How does a binder grip a surface where charged side chains, nonpolar patches and polar backbone lie side by side? Every polar group it buries gives up water and needs a new partner. The target here, a DUF2023 domain-containing protein from Geovibrionaceae, poses this problem across a strand and its neighboring helices and loops, and the binder is a nanobody. Nothing is measured in a laboratory: both the structures and the effect of each replacement are computed.

The target sequence: MQDTNLRLFSHMVYEYKKGVRRLAMYTCSENECEFCIKKLEKSEITYMVATAGDGKSNIFFGDCPCISILESFGKEKLNEFDQKEDFILGILLGYDVTRQCERYISMSDMDKCMGCSVSTQQGA

The starting nanobody: EVQLVESGGGLVQAGGSLRLFCAASGFTFSDYSMAWLRQAPGKRREWVALIFDSGRAIYADSVKDRFTISRDNAKNTVSLQMNSLKPEDTAIYFCARRGSSAGRLWGQGTQVTVSS

In silico complex, binder last:
């Protein structure tokens, strides 16, 4: 199994335990997934597994409220998340708030204005 | 082949109690935390309770202090004691093994119906 990827996962768990993040996501192959799950189970960290296709899975782990929100979406795969769910995930992962807002606006049926949140309504 | 078989559901009046059971097979039971989920008609599936191999449990706020999850690693079973039942607890209840893909159900579930 590729030791470099498992070292990355272990570092992400360490960062979570230190409070750097309250939710993290790691993408693993089937062989890596068992190791990751066992590490999370032994650490008693809550997590959710979502299929990524091609024998890979996305493991979300972190605080119970964060995981509960993701589980409430009722989706098996990350690519099934709608625009609001994808936005919520980006915020929970600790991504740049402004960039996530801009991404959400660009994916909606509104004006695709970079760097601003403007819905342009031009009547007649 | 992972198999989870839920039982113990039924019709009960508000304020009553039920105990649900889940029989597990096809995997090393002590390697995984186990959970109960539920789904009411027209609603999304929600988690109810989770229990780690150590016996430490986490509950949804809506059932806290009324439900108790427990496990028996010698018998490969998980139980959910449900007390002070309310009509909003009416749902199909599913046992789940952690480590499964989100949204995957292994068993048929067991219906709990709480009449007012």
């Amino acid at each position: 199994m590729q030791d470099t990827n498992l070292r990355l996962f272990s570092h992400m768990v360490y960062e979570y335990k230190k409070g750097v993040r309250r939710l993290a996501m790691y993408t693993c192959s089937e062989n890596e997934c068992e190791f990751c799950i066992k590490k999370l189970e032994k650490s008693e960290i809550t997590y959710m597994v979502a299929t990524a296709g091609d024998g890979k899975s996305n493991i979300f782990f972190g605080d119970c409220p964060c995981i509960s929100i993701l589980e409430s979406f009722g989706k098996e795969k990350l690519n099934e998340f709608d625009q609001k769910e994808d936005f919520i995930l980006g915020i929970l992962l600790g991504y740049d708030v402004t960039r996530q807002c801009e991404r959400y606006i660009s994916m909606s049926d509104m004006d695709k204005c970079m760097g601003c949140s403007v819905s342009t309504q031009q009547g007649a | 082949e992972v198999q989870l078989v839920e039982s113990g559901g039924g019709l009960v009046q508000a304020g009553g109690s039920l105990r649900l059971f889940c029989a597990a097979s096809g995997f090393t039971f002590s390697d995984y935390s186990m959970a109960w989920l539920r789904q009411a008609p027209g609603k999304r599936r929600e988690w109810v309770a989770l229990i780690f191999d150590s016996g430490r449990a986490i509950y949804a706020d809506s059932v806290k202090d009324r439900f108790t999850i427990s496990r028996d690693n010698a018998k490969n079973t998980v139980s959910l004691q449900m007390n002070s039942l309310k009509p909003e607890d009416t749902a199909i209840y599913f046992c789940a093994r952690r480590g499964s893909s989100a949204g995957r159900l292994w068993g048929q579930g067991t219906q709990v119906t709480v009449s007012s």

Residues are numbered sequentially along each chain, not by an antibody scheme. At the start, the nanobody's first binding loop, CDR1, meets target Ile37, Lys38 and Glu41, CDR2 gathers around target Glu44, and CDR3 follows the target strand from Tyr47 to Val49. Each trial alters the parent, the best nanobody so far, and is compared with it.

Trial 1 puts phenylalanine in place of Asp31 in CDR1 and is computed to be strongly unfavorable. The aspartate lies against target Lys38 and forms a salt bridge with it, which an uncharged ring cannot do. That loss may contribute, but the variant has no reliable placement to inspect.

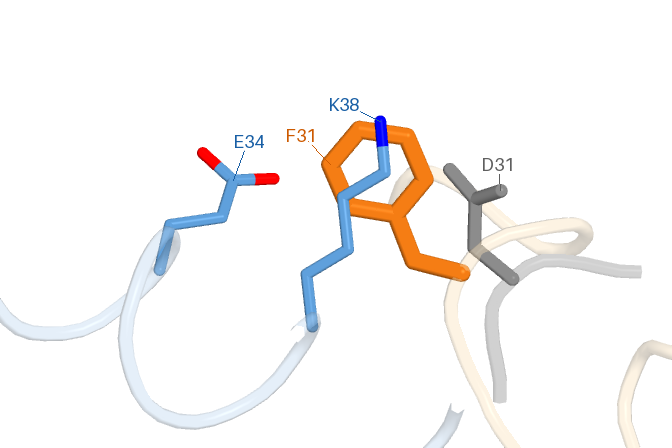
Phenylalanine in place of Asp31 near target Glu34 and Lys38, with the old side chain gray, the new one orange and target residues blue. Only one of the repeated predictions is pictured each time, with dashes for its possible hydrogen bonds; the text follows the consensus of the predictions, so the two can differ.

With alanine in place of Phe52 in CDR2, the trial 2 variant is predicted to bind far more weakly. The parent's ring rests on target Glu44, and a methyl group probably covers too little surface to stand in for it. The variant's own contacts are uncertain.

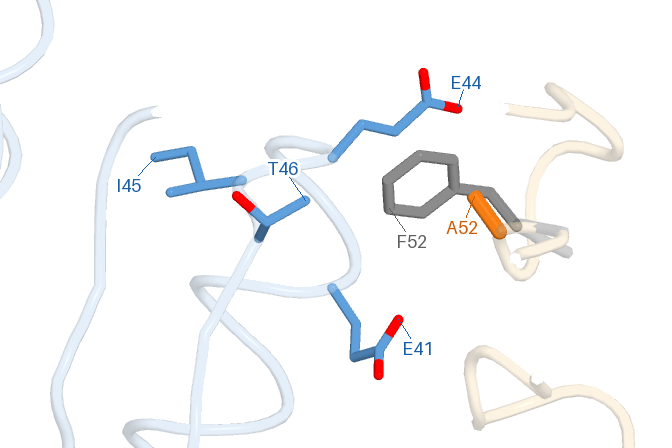
Alanine in place of Phe52, overlaid on the parent's pose, with target Glu41, Glu44, Ile45 and Thr46.

Trial 3 combines arginine in place of Leu50 in CDR2 with glycine in place of Arg98 in CDR3, and the pair is computed to be favorable. Leu50 has no lasting target contact, whereas Arg50 lies against target Thr46 and takes over Arg98's salt bridge to target Glu71. Gly98 gives up the side-chain contacts with target Tyr47 but hydrogen-bonds to it through its backbone.

Binder Gly99 trades its bond to target Tyr47 for a backbone-to-backbone bond with target Val49. Binder Arg44 and Ile58 gain contacts with target Ser72 and Cys64, respectively, while binder Ser101 loses its bond to target Thr51. Moving the charge may free CDR3 to settle along the strand, though neither replacement can be credited alone. Both pass into the new parent.

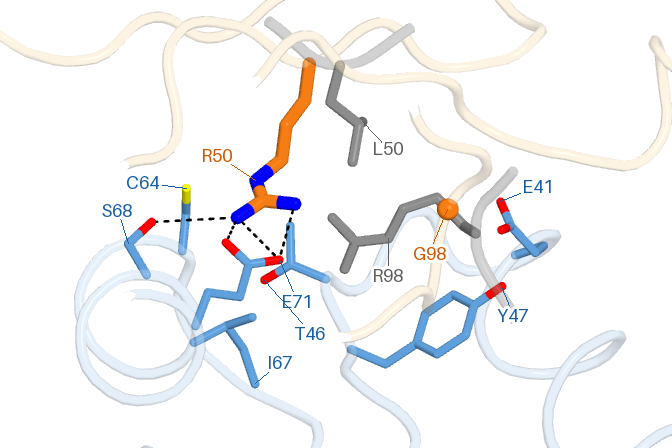
Arginine in place of Leu50 and glycine in place of Arg98, with target residues including Thr46, Tyr47 and Glu71.

Asparagine in place of Arg56 in CDR2, trial 4, is computed to be unfavorable. Arginine forms a salt bridge with target Glu44 and also hydrogen-bonds to its backbone. The shorter, neutral amide still bonds to that glutamate, but presumably cannot make up for the missing charge and reach.

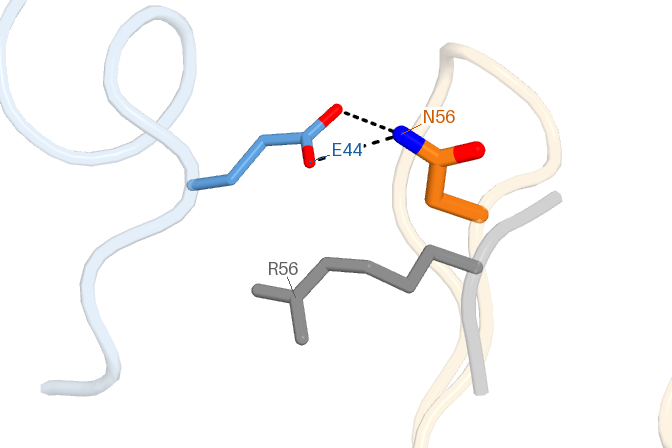
Asparagine in place of Arg56, beside target Glu44.

Trial 5 has glutamine in place of Arg50 and glycine in place of Arg56, and this design is predicted to bind much more weakly. Target Glu71 and Glu44 both lose their salt-bridge partners, a plausible cause. No dependable pose emerges, and the cost cannot be divided between the replacements.

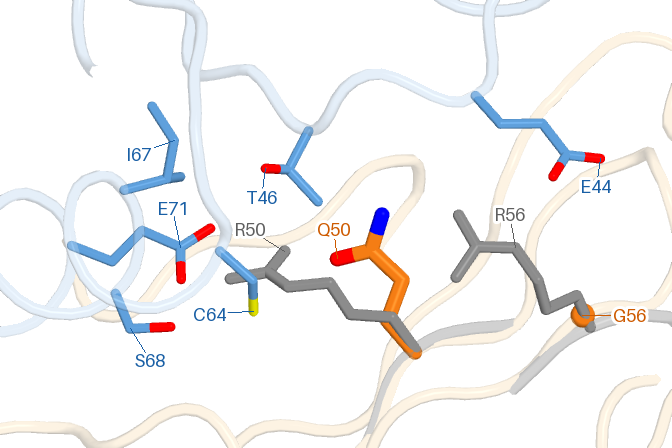
Glutamine in place of Arg50 and glycine in place of Arg56, overlaid on the parent's pose near target Glu44, Thr46 and Glu71.

In trial 6, leucine in place of Gly99 in CDR3 is computed to be highly unfavorable. Glycine pairs its backbone with target Val49. Leucine pairs with target Tyr47 instead, bonds through its backbone to target Glu41 and presses against the intervening loop. The nanobody shifts, losing contacts from its Arg44, Trp47 and Ser54. A side chain apparently does not fit the parent's arrangement, however many contacts it finds in another.

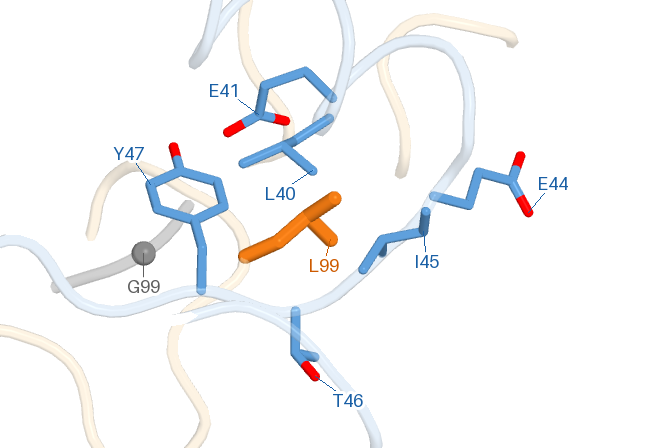
Leucine in place of Gly99 near target Glu41, Glu44 and Tyr47, with the parent overlaid on the new pose.

Methionine in place of Gly99 gives trial 7 a design that is also predicted to bind far more weakly. Backbone pairing again moves from target Val49 to Tyr47, and the shifted binder loses the same outlying contacts. A flexible, unbranched chain seems no easier to accommodate.

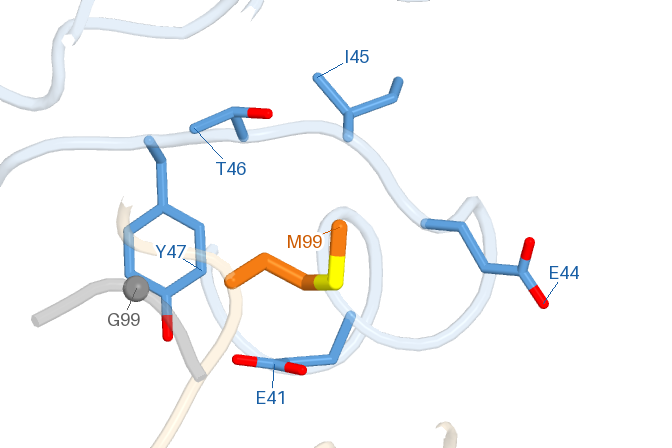
Methionine in place of Gly99 near target Glu41, Ile45 and Tyr47, with the parent overlaid on the new pose.

Trial 8 pairs serine in place of Gly99 with proline in place of Gly103, a combination computed to be strongly unfavorable. Serine keeps the backbone bond to target Val49 and adds a side-chain bond, while position 103 goes from grazing target Glu76 to grazing Glu71. Yet the nanobody sits differently overall. Either replacement could restrict the shapes open to CDR3.

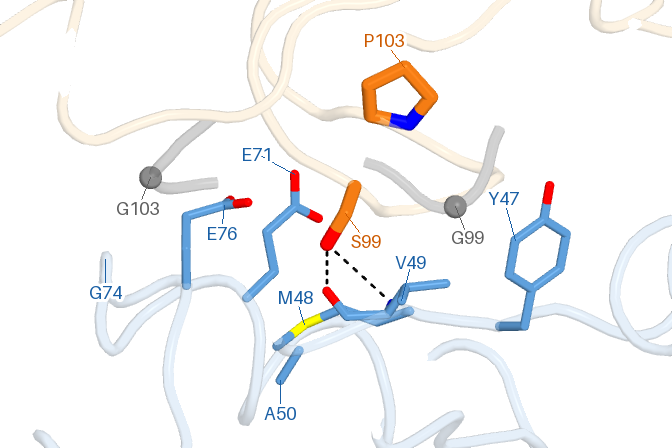
Serine in place of Gly99 and proline in place of Gly103, with target residues including Val49, Glu71 and Glu76.

Carrying arginine in place of Phe52 and arginine in place of Ser100, the trial 9 variant is predicted to bind much more weakly. It loses the ring against target Glu44 and adds bulk where serine only brushes target Met48 and Glu71. Its placement is unreliable, but extra positive charge near glutamates is evidently not enough.

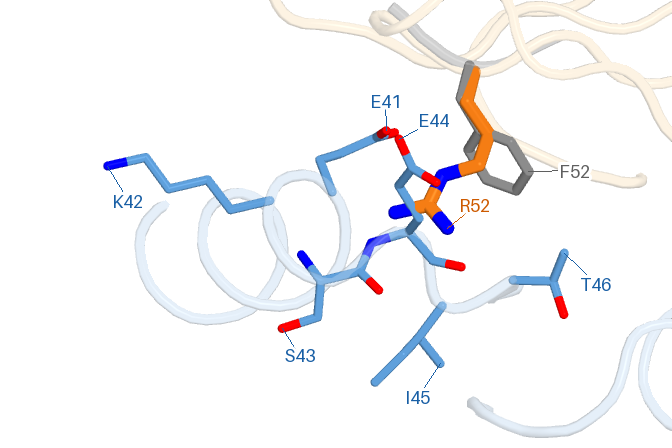
Arginine in place of Phe52, overlaid on the parent's pose, with target Glu41 through Thr46.

Trial 10, with alanine in place of Gly99 and serine in place of Ala102, is computed to be very unfavorable. The backbone bonds to target Val49 and Tyr47 disappear, as does the contact of binder Ser101 with target Met48. Position 102 hardly meets the target before or after, so suspicion falls on the methyl group at 99, although the pair does not isolate it.

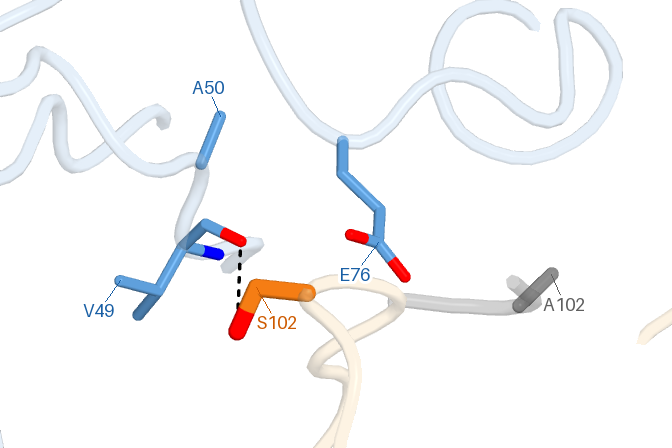
Serine in place of Ala102 near target Val49, Ala50 and Glu76, with the parent overlaid on the new pose.

Alanine in place of Gly98, trial 11, is computed to be roughly neutral. A backbone bond to target Tyr47 gives way to packing against it, and binder Ser101, Ala102 and Arg104 gain contacts around target Lys75 and Glu76. Gains and losses may cancel, and the parent keeps glycine.

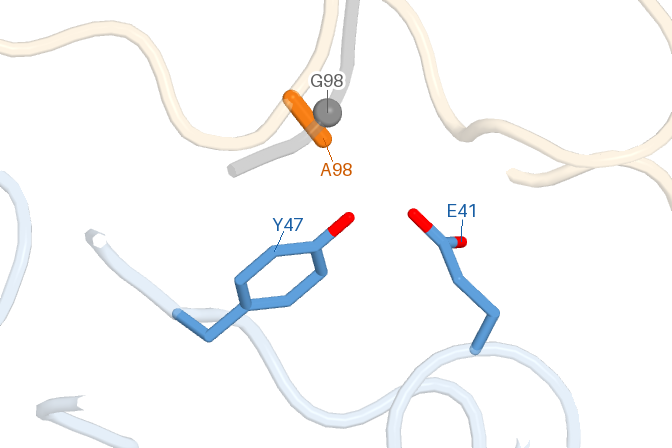
Alanine in place of Gly98, with target Glu41 and Tyr47.

Trial 12 puts methionine in place of Arg56, and the nanobody is predicted to bind far more weakly. Methionine is long but cannot form arginine's salt bridge with target Glu44. It ends up against target Glu30 and Asn31 in a different pose, suggesting that the charge helps to orient the binder.

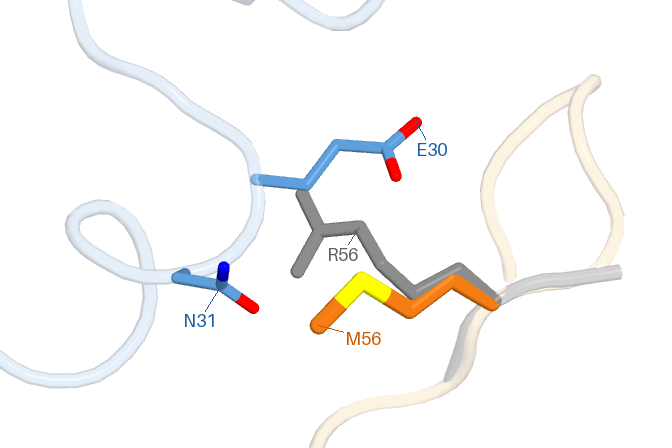
Methionine in place of Arg56 near target Glu30 and Asn31, with the parent overlaid on the new pose.

In trial 13, glutamine in place of Ser54 and glutamine in place of Gly99 are together computed to be strongly unfavorable. Position 54 loses its hydrogen bond to target Glu44 and finds no stable substitute. Gln99 retains the backbone bond to target Val49 and rests on it and Tyr47, but the overall pose changes. Added bulk at either position could be responsible.

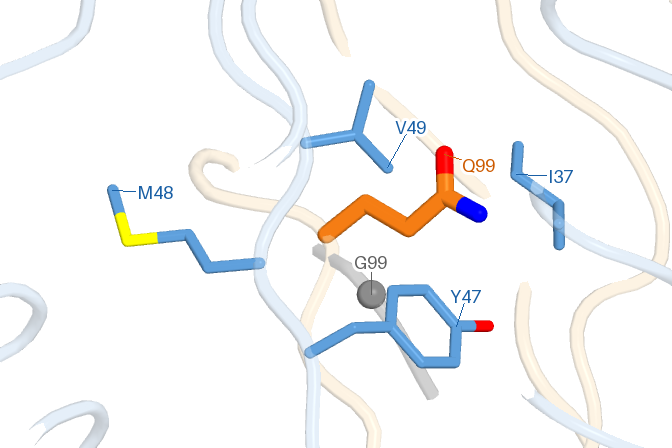
Glutamine in place of Gly99, with target Ile37, Tyr47, Met48 and Val49.

With serine in place of Asp53 in CDR2, the trial 14 design is predicted to bind more tightly. Neither residue touches the target consistently, so direct contacts do not explain this. Binder Phe52 gains packing against target Thr46, while binder Arg56 loses its bond to the backbone of target Glu44 but keeps the salt bridge. Removing a negative charge may ease repulsion from an acidic surface. This design becomes the parent.

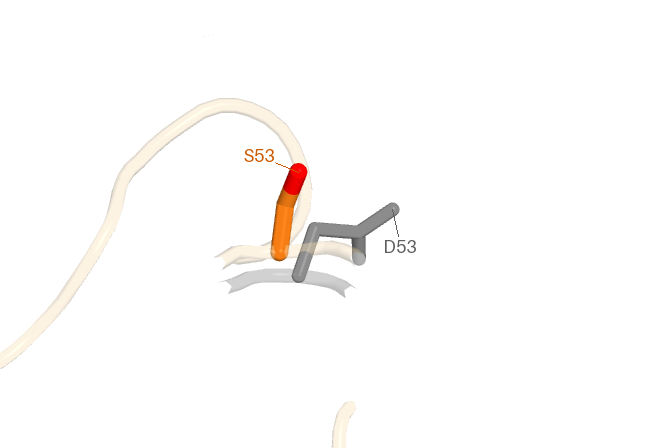
Serine in place of Asp53, with no target residue near enough to be drawn.

Trial 15 tests leucine in place of Gly99 in this new parent, where it is computed to be highly unfavorable. Position 99 again abandons target Val49 for the region from Glu41 to Tyr47. As the binder shifts, its Arg50 and Ile58 leave target Cys64, and its Phe52 leaves target Thr46.

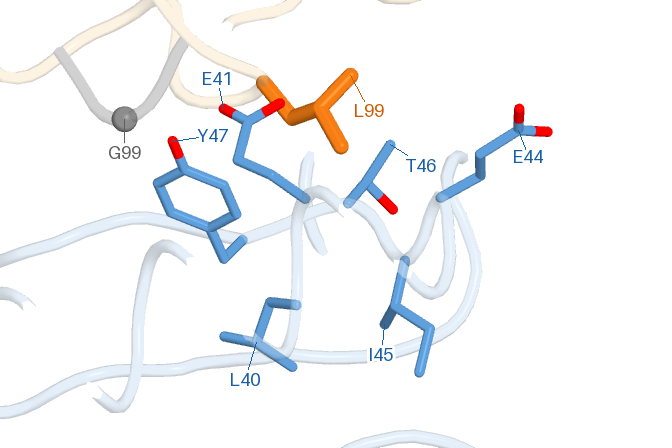
Leucine in place of Gly99 near target Glu41, Thr46 and Tyr47, with the parent overlaid on the new pose.

Asparagine in place of Arg56 joins leucine in place of Gly99 in trial 16, and the result is predicted to bind much more weakly. The salt bridge to target Glu44 becomes a hydrogen bond with some packing. Leucine only skims target Val49, and the backbone bonds to the strand are lost, so both loops probably suffer.

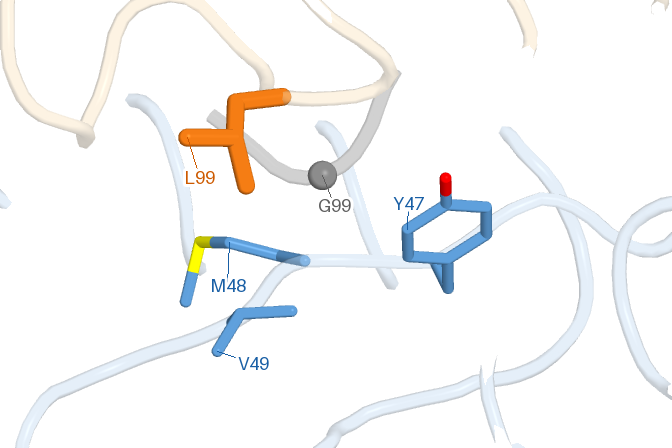
Leucine in place of Gly99, beside target Tyr47, Met48 and Val49.

On its own in trial 17, asparagine in place of Arg56 is computed to be strongly unfavorable. The amide touches and hydrogen-bonds to target Glu44, but the charge pair is gone. Binder Asp31 gains a salt bridge with target Lys38 and binder Phe52 reaches target Ile45, apparently without compensating.

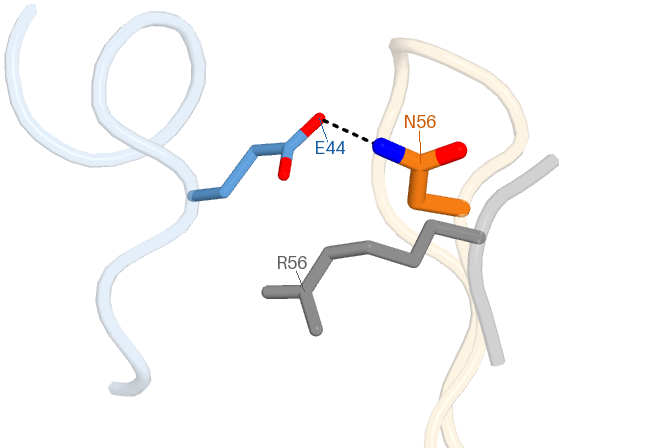
Asparagine in place of Arg56, with target Glu44.

Trial 18 combines leucine in place of Gly99 with lysine in place of Arg104, giving a design predicted to bind far more weakly. Either cation at 104 only grazes target Glu76, whereas binder positions 98, 99 and 101 all lose hydrogen bonds to the strand. Given its behavior alone, leucine is the likelier cause.

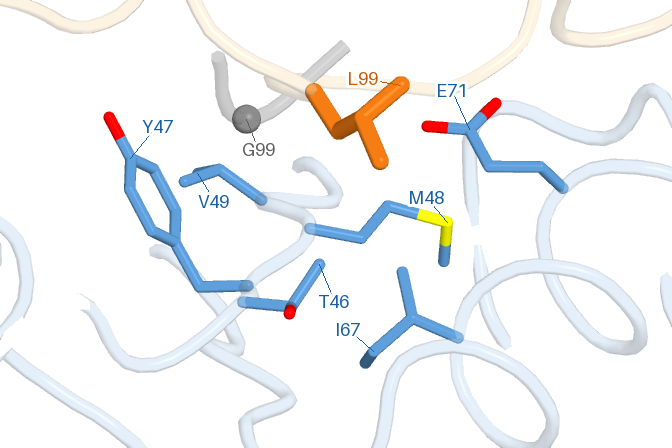
Leucine in place of Gly99, with target Thr46 through Val49, Ile67 and Glu71.

The best design is therefore that of trial 14, carrying Arg50, Ser53 and Gly98. It is predicted to bind far more tightly than the start, though confidence in its modelled interface is only moderate.

Its sequence: EVQLVESGGGLVQAGGSLRLFCAASGFTFSDYSMAWLRQAPGKRREWVARIFSSGRAIYADSVKDRFTISRDNAKNTVSLQMNSLKPEDTAIYFCARGGSSAGRLWGQGTQVTVSS

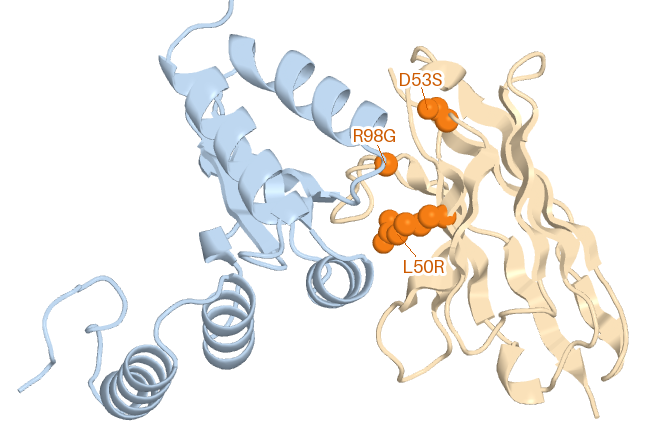
The whole final complex, with the target pale blue, the binder pale orange and side chains that differ from the start as orange spheres.

For this target, the predictions favor a CDR3 that lies close along the strand, with binder Gly98 hydrogen-bonding to target Tyr47, and binder Gly99 and Ser101 to target Val49. Position 98 tolerates alanine, but 99 appears to need glycine: leucine and methionine are costly alone, while alanine, serine and glutamine occur only in unfavorable pairs.

They also favor well-placed partners for the target's glutamates: binder Arg50 for Glu71, binder Arg56 and the small hydroxyl side chain of Ser54 for Glu44, and binder Ser33 for Glu41. An aromatic ring at binder position 52 covers target Glu44 and Thr46, preferably with neutral serine at 53, while binder Trp47 and Ile58, never varied here, supply nonpolar contact with target Cys64. What the predictions advise against is bulk at 99, an acid at 53, and giving up the ring at 52 or the positive charge at 56.